Editing a nanobody against a DUF1885 domain-containing protein

The target is a DUF1885 domain-containing protein: MQHAFIKLVSKSKKQSVSLDDIKEFFQYYKTITSQTGTQIHYAYADFAFPYEIVDTSDSTLELKSNHERYNCIYVGVDSENDQTFIQISLPSTATFGDKGKANEFFRFLAKKLEGELQLFNGRTMYFYKR

The starting nanobody, numbered sequentially along its chain: EVQLVESGGGLVQPGGSLTLSCAASGSTSGIYTMAWYRQAPGKKRELVAGIKRNGSTNYMDSVKGRFTISRDNAKNSVYLQMNSLRAEDTAVYYCAASEWRFPPIEDLIDYWGQGTLVTVSS

Modelled complex:
């Protein structure tokens, strides 16, 4: 399995987000990448957001795909010691395509939230002013 | 790499009690959620109970009030106290561990134990 994290800190744009906020982010991402793909007129639009968003609990969702290059990604949102964190995780059945999309989504989300991103390889990126 | 070793399985009469133990060894610093799953013959494997590093627990409905999951973070160990055992509790019980920080999802279990058999029979 592979796991990546976004932590919201005092210098982030927001200090808390909900699961509904994360769903809205993915819908926004789907919308803007669909518009870009249509303008380019290439297969990019078909693979920009190849998932359906499925709720699995109050704090978690699944991005599920029927495309042959993708399978699924899990996302969770919770708070610990008043600090919100978001986790993205790749199950053993995840494809190389899922990993690429997970990296793309989480870098975009961390930048939007101005958060601290721990990548799948363990490296950390900071999107807030320090 | 993480290894999980279960112990404490055995034969017990209905209404009896049993304590399962699981010790994690190896590179355990990333483990956040530990859980017990069980699989009866001819059945799908099912979540019995989970526990996060922060002590939060969750249980399947049929074991609520009878089973208690607990954890010793210093020993990297998880325990399942099983009381008021019934014949339908007969199964192989598996220890599970994950870096997933939410209630257990079987597809996100990073490590599995080999299993310990619990038989509830008169």
């Amino acid at each position: 399995m592979q796991h990546a994290f976004i932590k919201l800190v005092s210098k982030s744009k927001k200090q808390s987000v909900s699961l509904d906020d994360i769903k809205e982010f993915f819908q926004y991402y789907k919308t803007i990448t669909s518009q870009t793909g249509t303008q380019i007129h290439y297969a990019y639009a078909d693979f920009a957001f190849p998932y359906e968003i499925v709720d699995t609990s109050d704090s978690t969702l699944e991005l599920k795909s029927n495309h042959e290059r993708y399978n699924c990604i899990y996302v969770g949102v919770d708070s610990e010691n008043d600090q919100t964190f978001i986790q993205i995780s790749l199950p053993s059945t995840a494809t190389f395509g899922d990993k690429g999309k997970a990296n793309e989504f989480f870098r975009f989300l961390a930048k939007k939230l101005e958060g601290e991103l721990q990548l799948f390889n363990g490296r950390t990126m900071y999107f807030y002013k320090r | 790499e993480v290894q999980l070793v279960e112990s404490g399985g055995g034969l017990v009469q209905p209404g009896g009690s049993l304590t399962l133990s699981c010790a994690a060894s190896g590179s355990t610093s990333g483990i956040y959620t530990m859980a017990w799953y069980r699989q009866a013959p001819g059945k799908k494997r099912e979540l019995v109970a989970g526990i996060k590093r922060n002590g939060s627990t969750n249980y399947m409905d049929s074991v609520k009030g009878r089973f208690t999951i607990s954890r010793d973070n210093a020993k990297n160990s998880v325990y399942l106290q099983m009381n008021s055992l019934r014949a339908e509790d007969t199964a192989v019980y598996y220890c599970a561990a994950s870096e997933w920080r939410f209630p257990p999802i079987e597809d996100l279990i990073d490590y599995w134990g080999q299993g310990t058999l619990v038989t509830v029979s008169s």

Every structure and binding outcome described here is computed rather than measured.

Problem. In the binder's CDR3 loop, Trp100 lies against target Thr60, Tyr74, Val75, Gln87 and Ser89, while Phe102 covers target Ser59, Thr60, Gly76 to Asp78, Phe85 and Gln87. Is the Trp100Leu+Phe102Gln variant predicted to be the better binder?

Solution. No, it is predicted to be far worse, and the starting sequence remains the working design. The variant cannot be placed reliably on the target. Broad rings probably suit these strands, though the effects of the two edits cannot be separated.

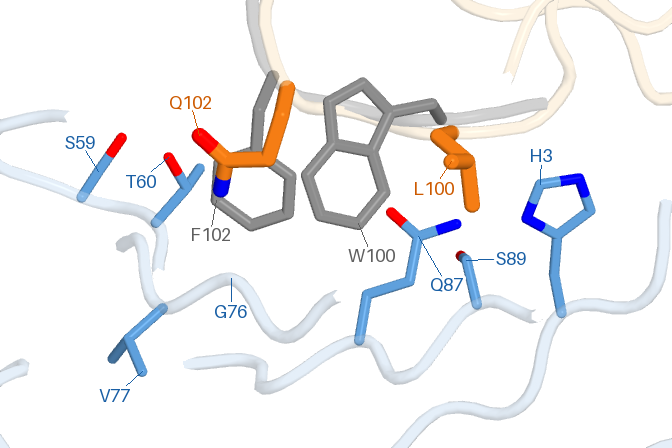
Trp100Leu+Phe102Gln laid onto the earlier design's pose, with old side chains gray, new ones orange and target residues, including Thr60, Gly76 and Gln87, blue. In every panel, a dashed line is a polar contact in that particular model; only those that persist from model to model count as bonds in the text.

Problem. Binder Glu99 rests against target His3 and makes a backbone hydrogen bond to target Gln87. How does Glu99His affect the favourability of binding?

Solution. Predicted favourability rises sharply, and the edit joins the working design. His99 makes the same contacts, so these do not explain the gain. Removing the negative charge may help.

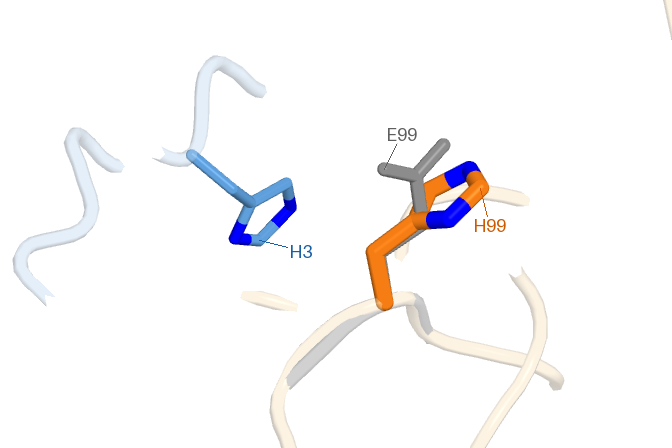
Glu99His beside target His3.

Problem. Binder Arg101 touches target Phe5 and Phe85, with a salt bridge to Glu80 and a backbone hydrogen bond to Gln87. Binder Asp107 grazes target Met1, Tyr74, Pro91 and Ser92. Does Arg101Ile+Asp107Ile leave binding better or worse than in the working design?

Solution. Much worse, by prediction. Ile101 keeps the backbone bond and touches target Phe85 and Gln87, but loses Phe5 and the salt bridge. Ile107 settles against target Tyr74 and Pro91. The lost charge pairing is a plausible cause, although either edit could contribute.

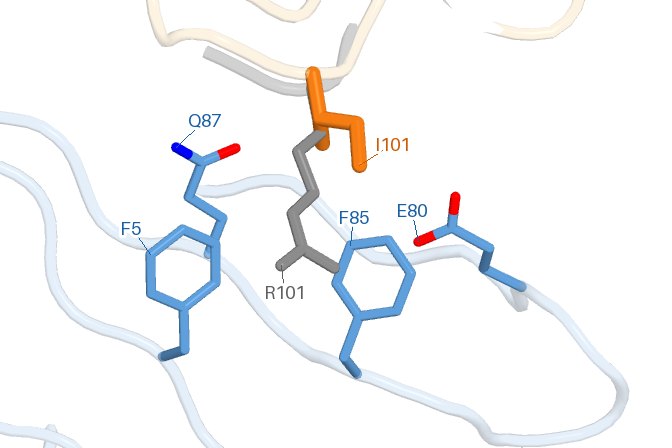
Arg101Ile with target Phe5, Glu80, Phe85 and Gln87.

Problem. Binder Phe102 covers target Ser59, Thr60, Gly76 to Asp78, Phe85 and Gln87, while binder Pro103 has no lasting target contact. Is Phe102His+Pro103Leu predicted to bind better?

Solution. Yes, it is predicted better, and both edits are carried forward. His102 hydrogen-bonds to target Ser59 and leaves Phe85 and Gln87, while binder Arg101 gains packing against target Asp78 and Gln87 and a salt bridge to Asp78. The smaller, polar ring may make room for the arginine. Leu103 finds no steady partner but could alter the loop's shape, so neither edit can take sole credit.

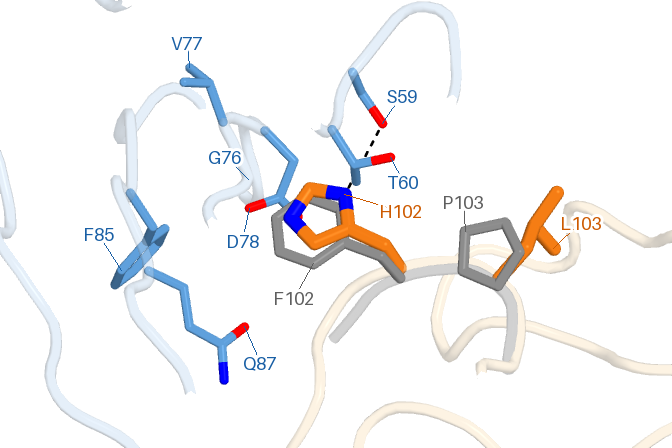
Phe102His+Pro103Leu with target Ser59, Thr60, Asp78, Phe85 and Gln87.

Problem. Binder Arg101 now pairs with target Asp78 and Glu80, and binder Leu108 sits against target Tyr74, Ser89 and Pro91. What does Arg101Leu+Leu108Tyr do to the favourability of binding?

Solution. It falls steeply in the prediction, and no dependable binding arrangement emerges. Leucine cannot pair with the acids, and tyrosine may crowd its site; either could be responsible.

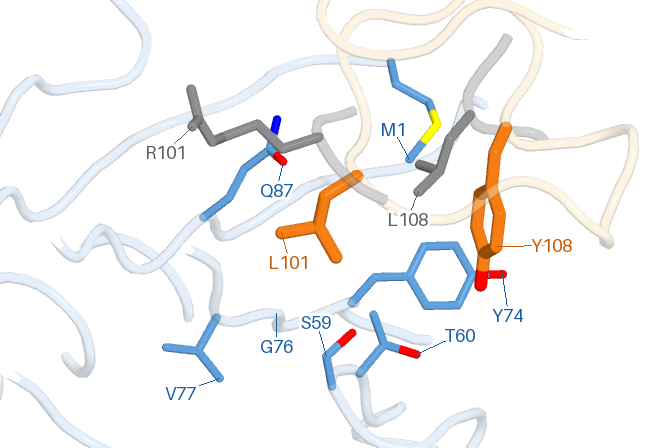
Arg101Leu+Leu108Tyr with target residues including Met1, Tyr74 and Gln87.

Problem. Binder His99 contacts target His3 and Gln87, and binder Asp107 skims target Met1, Tyr74, Pro91 and Ser92. Is binding better or worse with His99Phe+Asp107Val?

Solution. It is computed to be far worse. Phe99 keeps the histidine's contacts, while Val107 packs against target Tyr74 and Pro91 and forms a hydrogen bond with Ser92, backbone to backbone. These contacts do not account for the loss, though one or both positions may prefer a polar side chain.

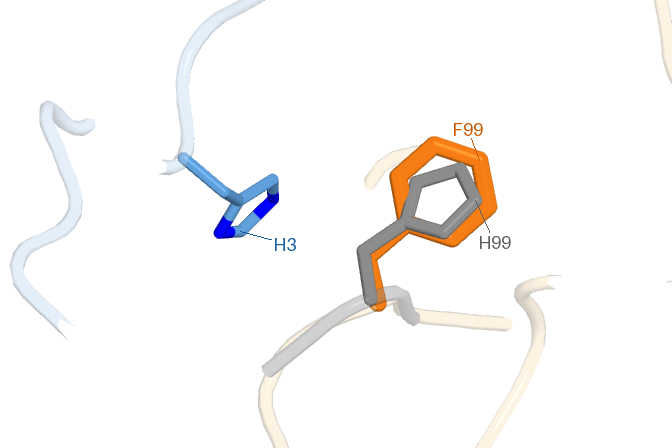
His99Phe beside target His3.

Problem. Binder Arg101 forms salt bridges with target Asp78 and Glu80, and binder His102 bonds to target Ser59 and touches Asp78. Is Arg101Phe+His102Glu expected to improve on the working design?

Solution. No, it is expected to bind much worse, and its placement is uncertain. Removing a positive charge and adding a negative one beside the target's acids probably turns attraction into repulsion.

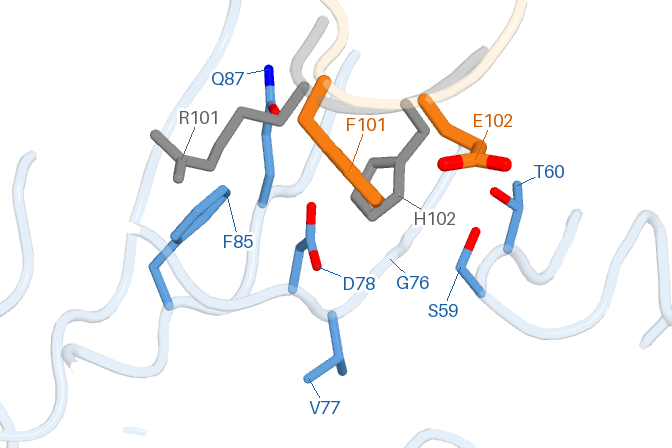
Arg101Phe+His102Glu with target Ser59, Asp78, Phe85 and Gln87.

Problem. Besides pairing with the acids, binder Arg101 lies against target Phe5, Phe85 and Gln87. How is the favourability of binding affected by Arg101Tyr alone?

Solution. Modelled favourability drops greatly. Tyr101 keeps the backbone bond to target Gln87 and touches Asp78, Glu80 and Phe85, but forms no salt bridge. Binder Lys52 pairs with target Asp78 instead, apparently without making up for the charge missing at 101.

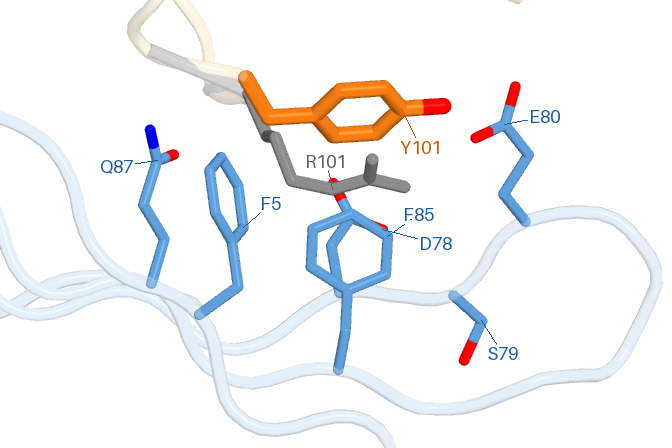
Arg101Tyr with target Phe5, Asp78, Glu80 and Phe85.

Problem. Binder Asp110 touches target Met1 and His3 and hydrogen-bonds to the latter. Does Asp110Leu leave binding better or worse?

Solution. Far worse, according to the prediction, which settles on no trustworthy complex. Leucine is similar in size but its side chain cannot accept a hydrogen bond, suggesting that the polar link to target His3 matters.

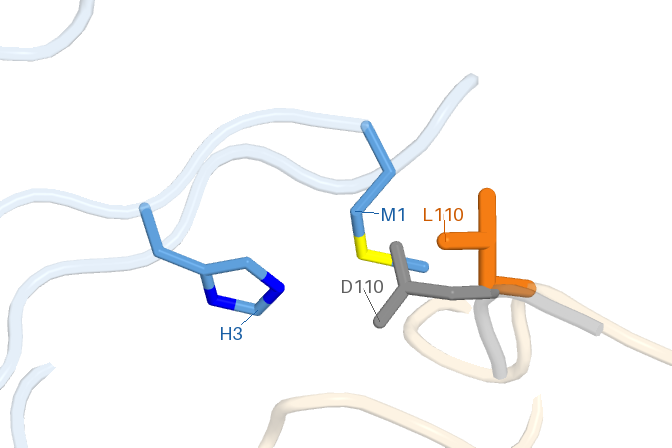
Asp110Leu with target Met1 and His3.

Problem. Binder Trp100 spans target Thr60, Tyr74, Val75, Gln87 and Ser89, while binder Asp107 only brushes the surface around target Pro91. Is Trp100Ser+Asp107Thr predicted to be the better binder?

Solution. No, it is predicted to be much worse. Ser100 offers just a hydrogen bond to target Gln87, and Thr107 stays peripheral. Binder His102 trades target Ser59, Val77 and Asp78 for Gln87, while binder Lys52 and Asn54 pick up target Asp78 and Ser79, respectively. Losing the tryptophan's broad surface probably outweighs these additions, though that edit is not tested alone.

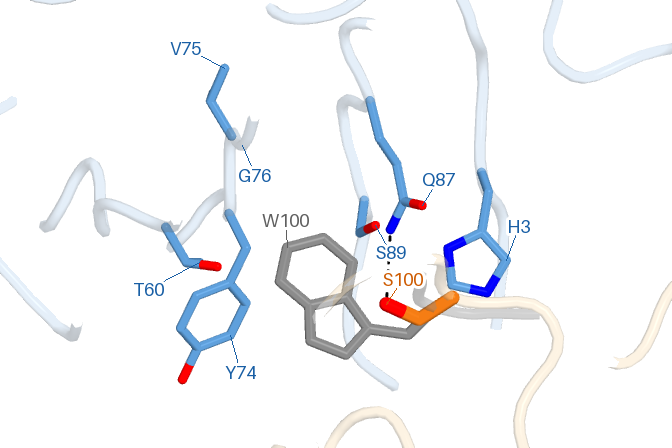
Trp100Ser with target Thr60, Tyr74, Val75, Gln87 and Ser89.

Problem. Binder Arg101 meets both the target's Phe5 and Phe85 rings and its acidic Asp78 and Glu80. How does the favourability of binding respond to Arg101Asn?

Solution. It is computed to fall a long way, with no well-defined bound position. Polarity alone seems insufficient, since asparagine lacks arginine's reach and charge.

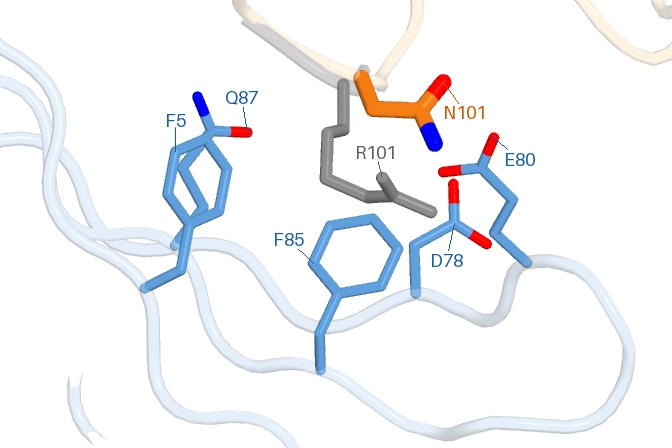
Arg101Asn with target Phe5, Asp78, Glu80 and Phe85.

Problem. Binder Ile109 makes only glancing contact with target Met1. Does Ile109Val leave the nanobody binding the target better or worse than the working design does?

Solution. Neither; predicted binding is about equal, and the working design keeps Ile109. Val109 touches target Met1 just as lightly, so the missing carbon probably contributes little.

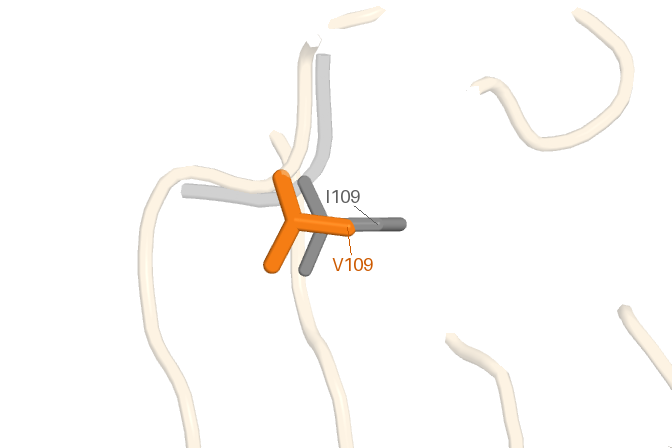
Ile109Val, with no target residue close enough to be drawn.

Problem. Binder His99 contacts target His3 and Gln87, while binder Ile109 just reaches target Met1. Is His99Leu+Ile109Leu predicted to bind better?

Solution. No, it is predicted far worse, and the binder has no reliable placement. Because position 109 tolerates valine, suspicion falls on losing the polar side chain at 99, although leucine at 109 could also contribute.

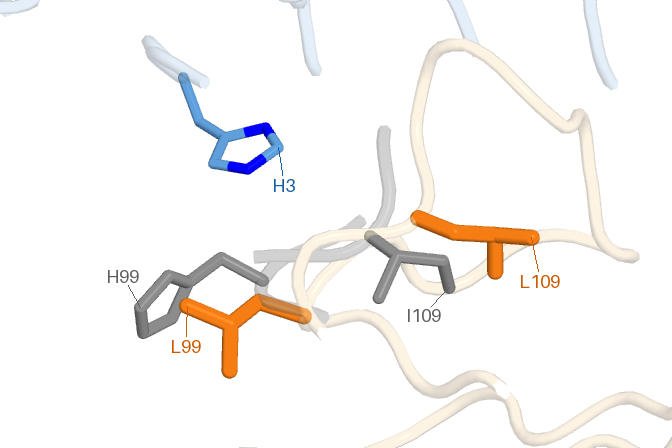
His99Leu+Ile109Leu with target His3.

Problem. Binder His99 leans on target His3 and has a backbone hydrogen bond to target Gln87. How does His99Gln affect the favourability of binding?

Solution. It is essentially unaffected in the prediction, and His99 stays. Gln99 preserves these contacts. A preference for neutral, polar side chains would explain why histidine and glutamine fare better than glutamate and the variants carrying phenylalanine or leucine.

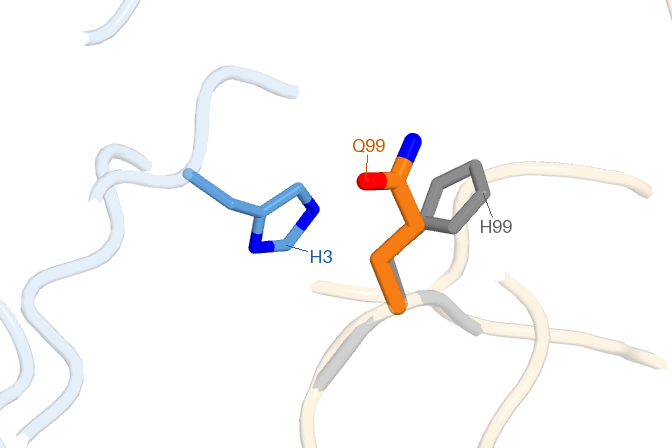
His99Gln beside target His3.

Problem. Tyr32, in the binder's CDR1, lightly touches target Glu80, which along with Asp78 pairs with binder Arg101. Does Tyr32Val+Arg101Tyr leave binding better or worse?

Solution. Much worse, as modelled. Val32 has no persistent contact. Tyr101 lies against target Phe5 and Phe85 and hydrogen-bonds to Glu80; binder Lys52 pairs with target Asp78, and binder His102 loses target Thr60. Arg101Tyr is already costly alone, so a neutral hydrogen bond seems a poor substitute for arginine's salt bridges.

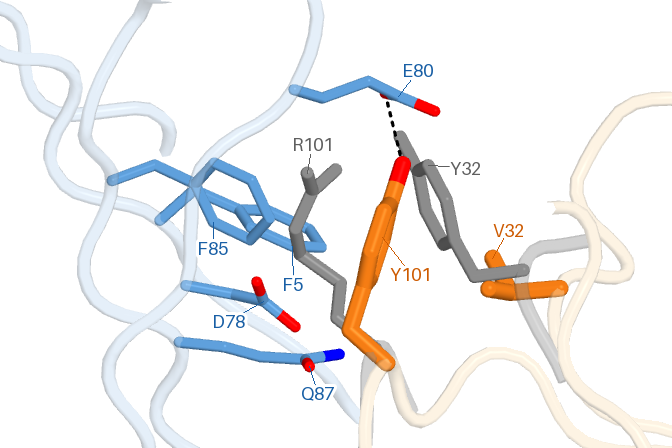
Tyr32Val+Arg101Tyr with target Phe5, Asp78, Glu80 and Phe85.

Problem. Binder Arg101 pairs with target Asp78 and Glu80, and binder Asp110 hydrogen-bonds to target His3. Is Arg101Asn+Asp110Tyr expected to be the better binder?

Solution. No, it is expected to be far worse, and no convincing complex forms. Replacing either residue alone weakens predicted binding in earlier variants, so both edits probably contribute.

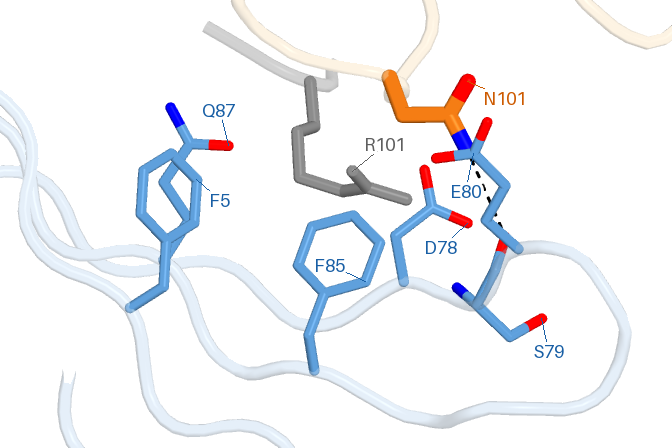
Arg101Asn with target Phe5, Asp78, Glu80 and Phe85.

The best design overall carries Glu99His+Phe102His+Pro103Leu and is predicted to bind far better than the start, with a confidently modelled interface: EVQLVESGGGLVQPGGSLTLSCAASGSTSGIYTMAWYRQAPGKKRELVAGIKRNGSTNYMDSVKGRFTISRDNAKNSVYLQMNSLRAEDTAVYYCAASHWRHLPIEDLIDYWGQGTLVTVSS

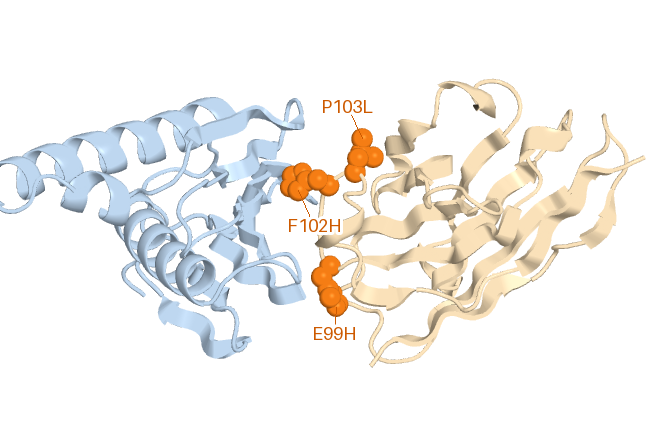
The whole final complex, with the target pale blue, the binder pale orange and side chains that differ from the start as orange spheres.

The predictions favour a binder whose CDR3 covers the target's strands and matches their polar groups. At binder position 99 they favour neutral, polar histidine or glutamine beside target His3; at 100, a broad tryptophan across target Tyr74 and its neighbours; and at 101, arginine, which can lie against target Phe5 and Phe85 while pairing with Asp78 and Glu80. Histidine at 102, bonding to target Ser59, is favoured in company with leucine at 103, and aspartate at 110 supplies a hydrogen bond to target His3. Binder Ile105 and Leu108 add packing against target Tyr74, and binder Arg53 pairs with target Glu80, though no variant isolates their roles.

The predictions argue against replacing binder Arg101 with a neutral residue or making position 110 hydrophobic. Less directly, through paired edits, they also discourage shrinking Trp100, a hydrophobic residue at 99 and an acid at 102. Extra hydrophobic contact at 107 does not rescue the variants that carry it.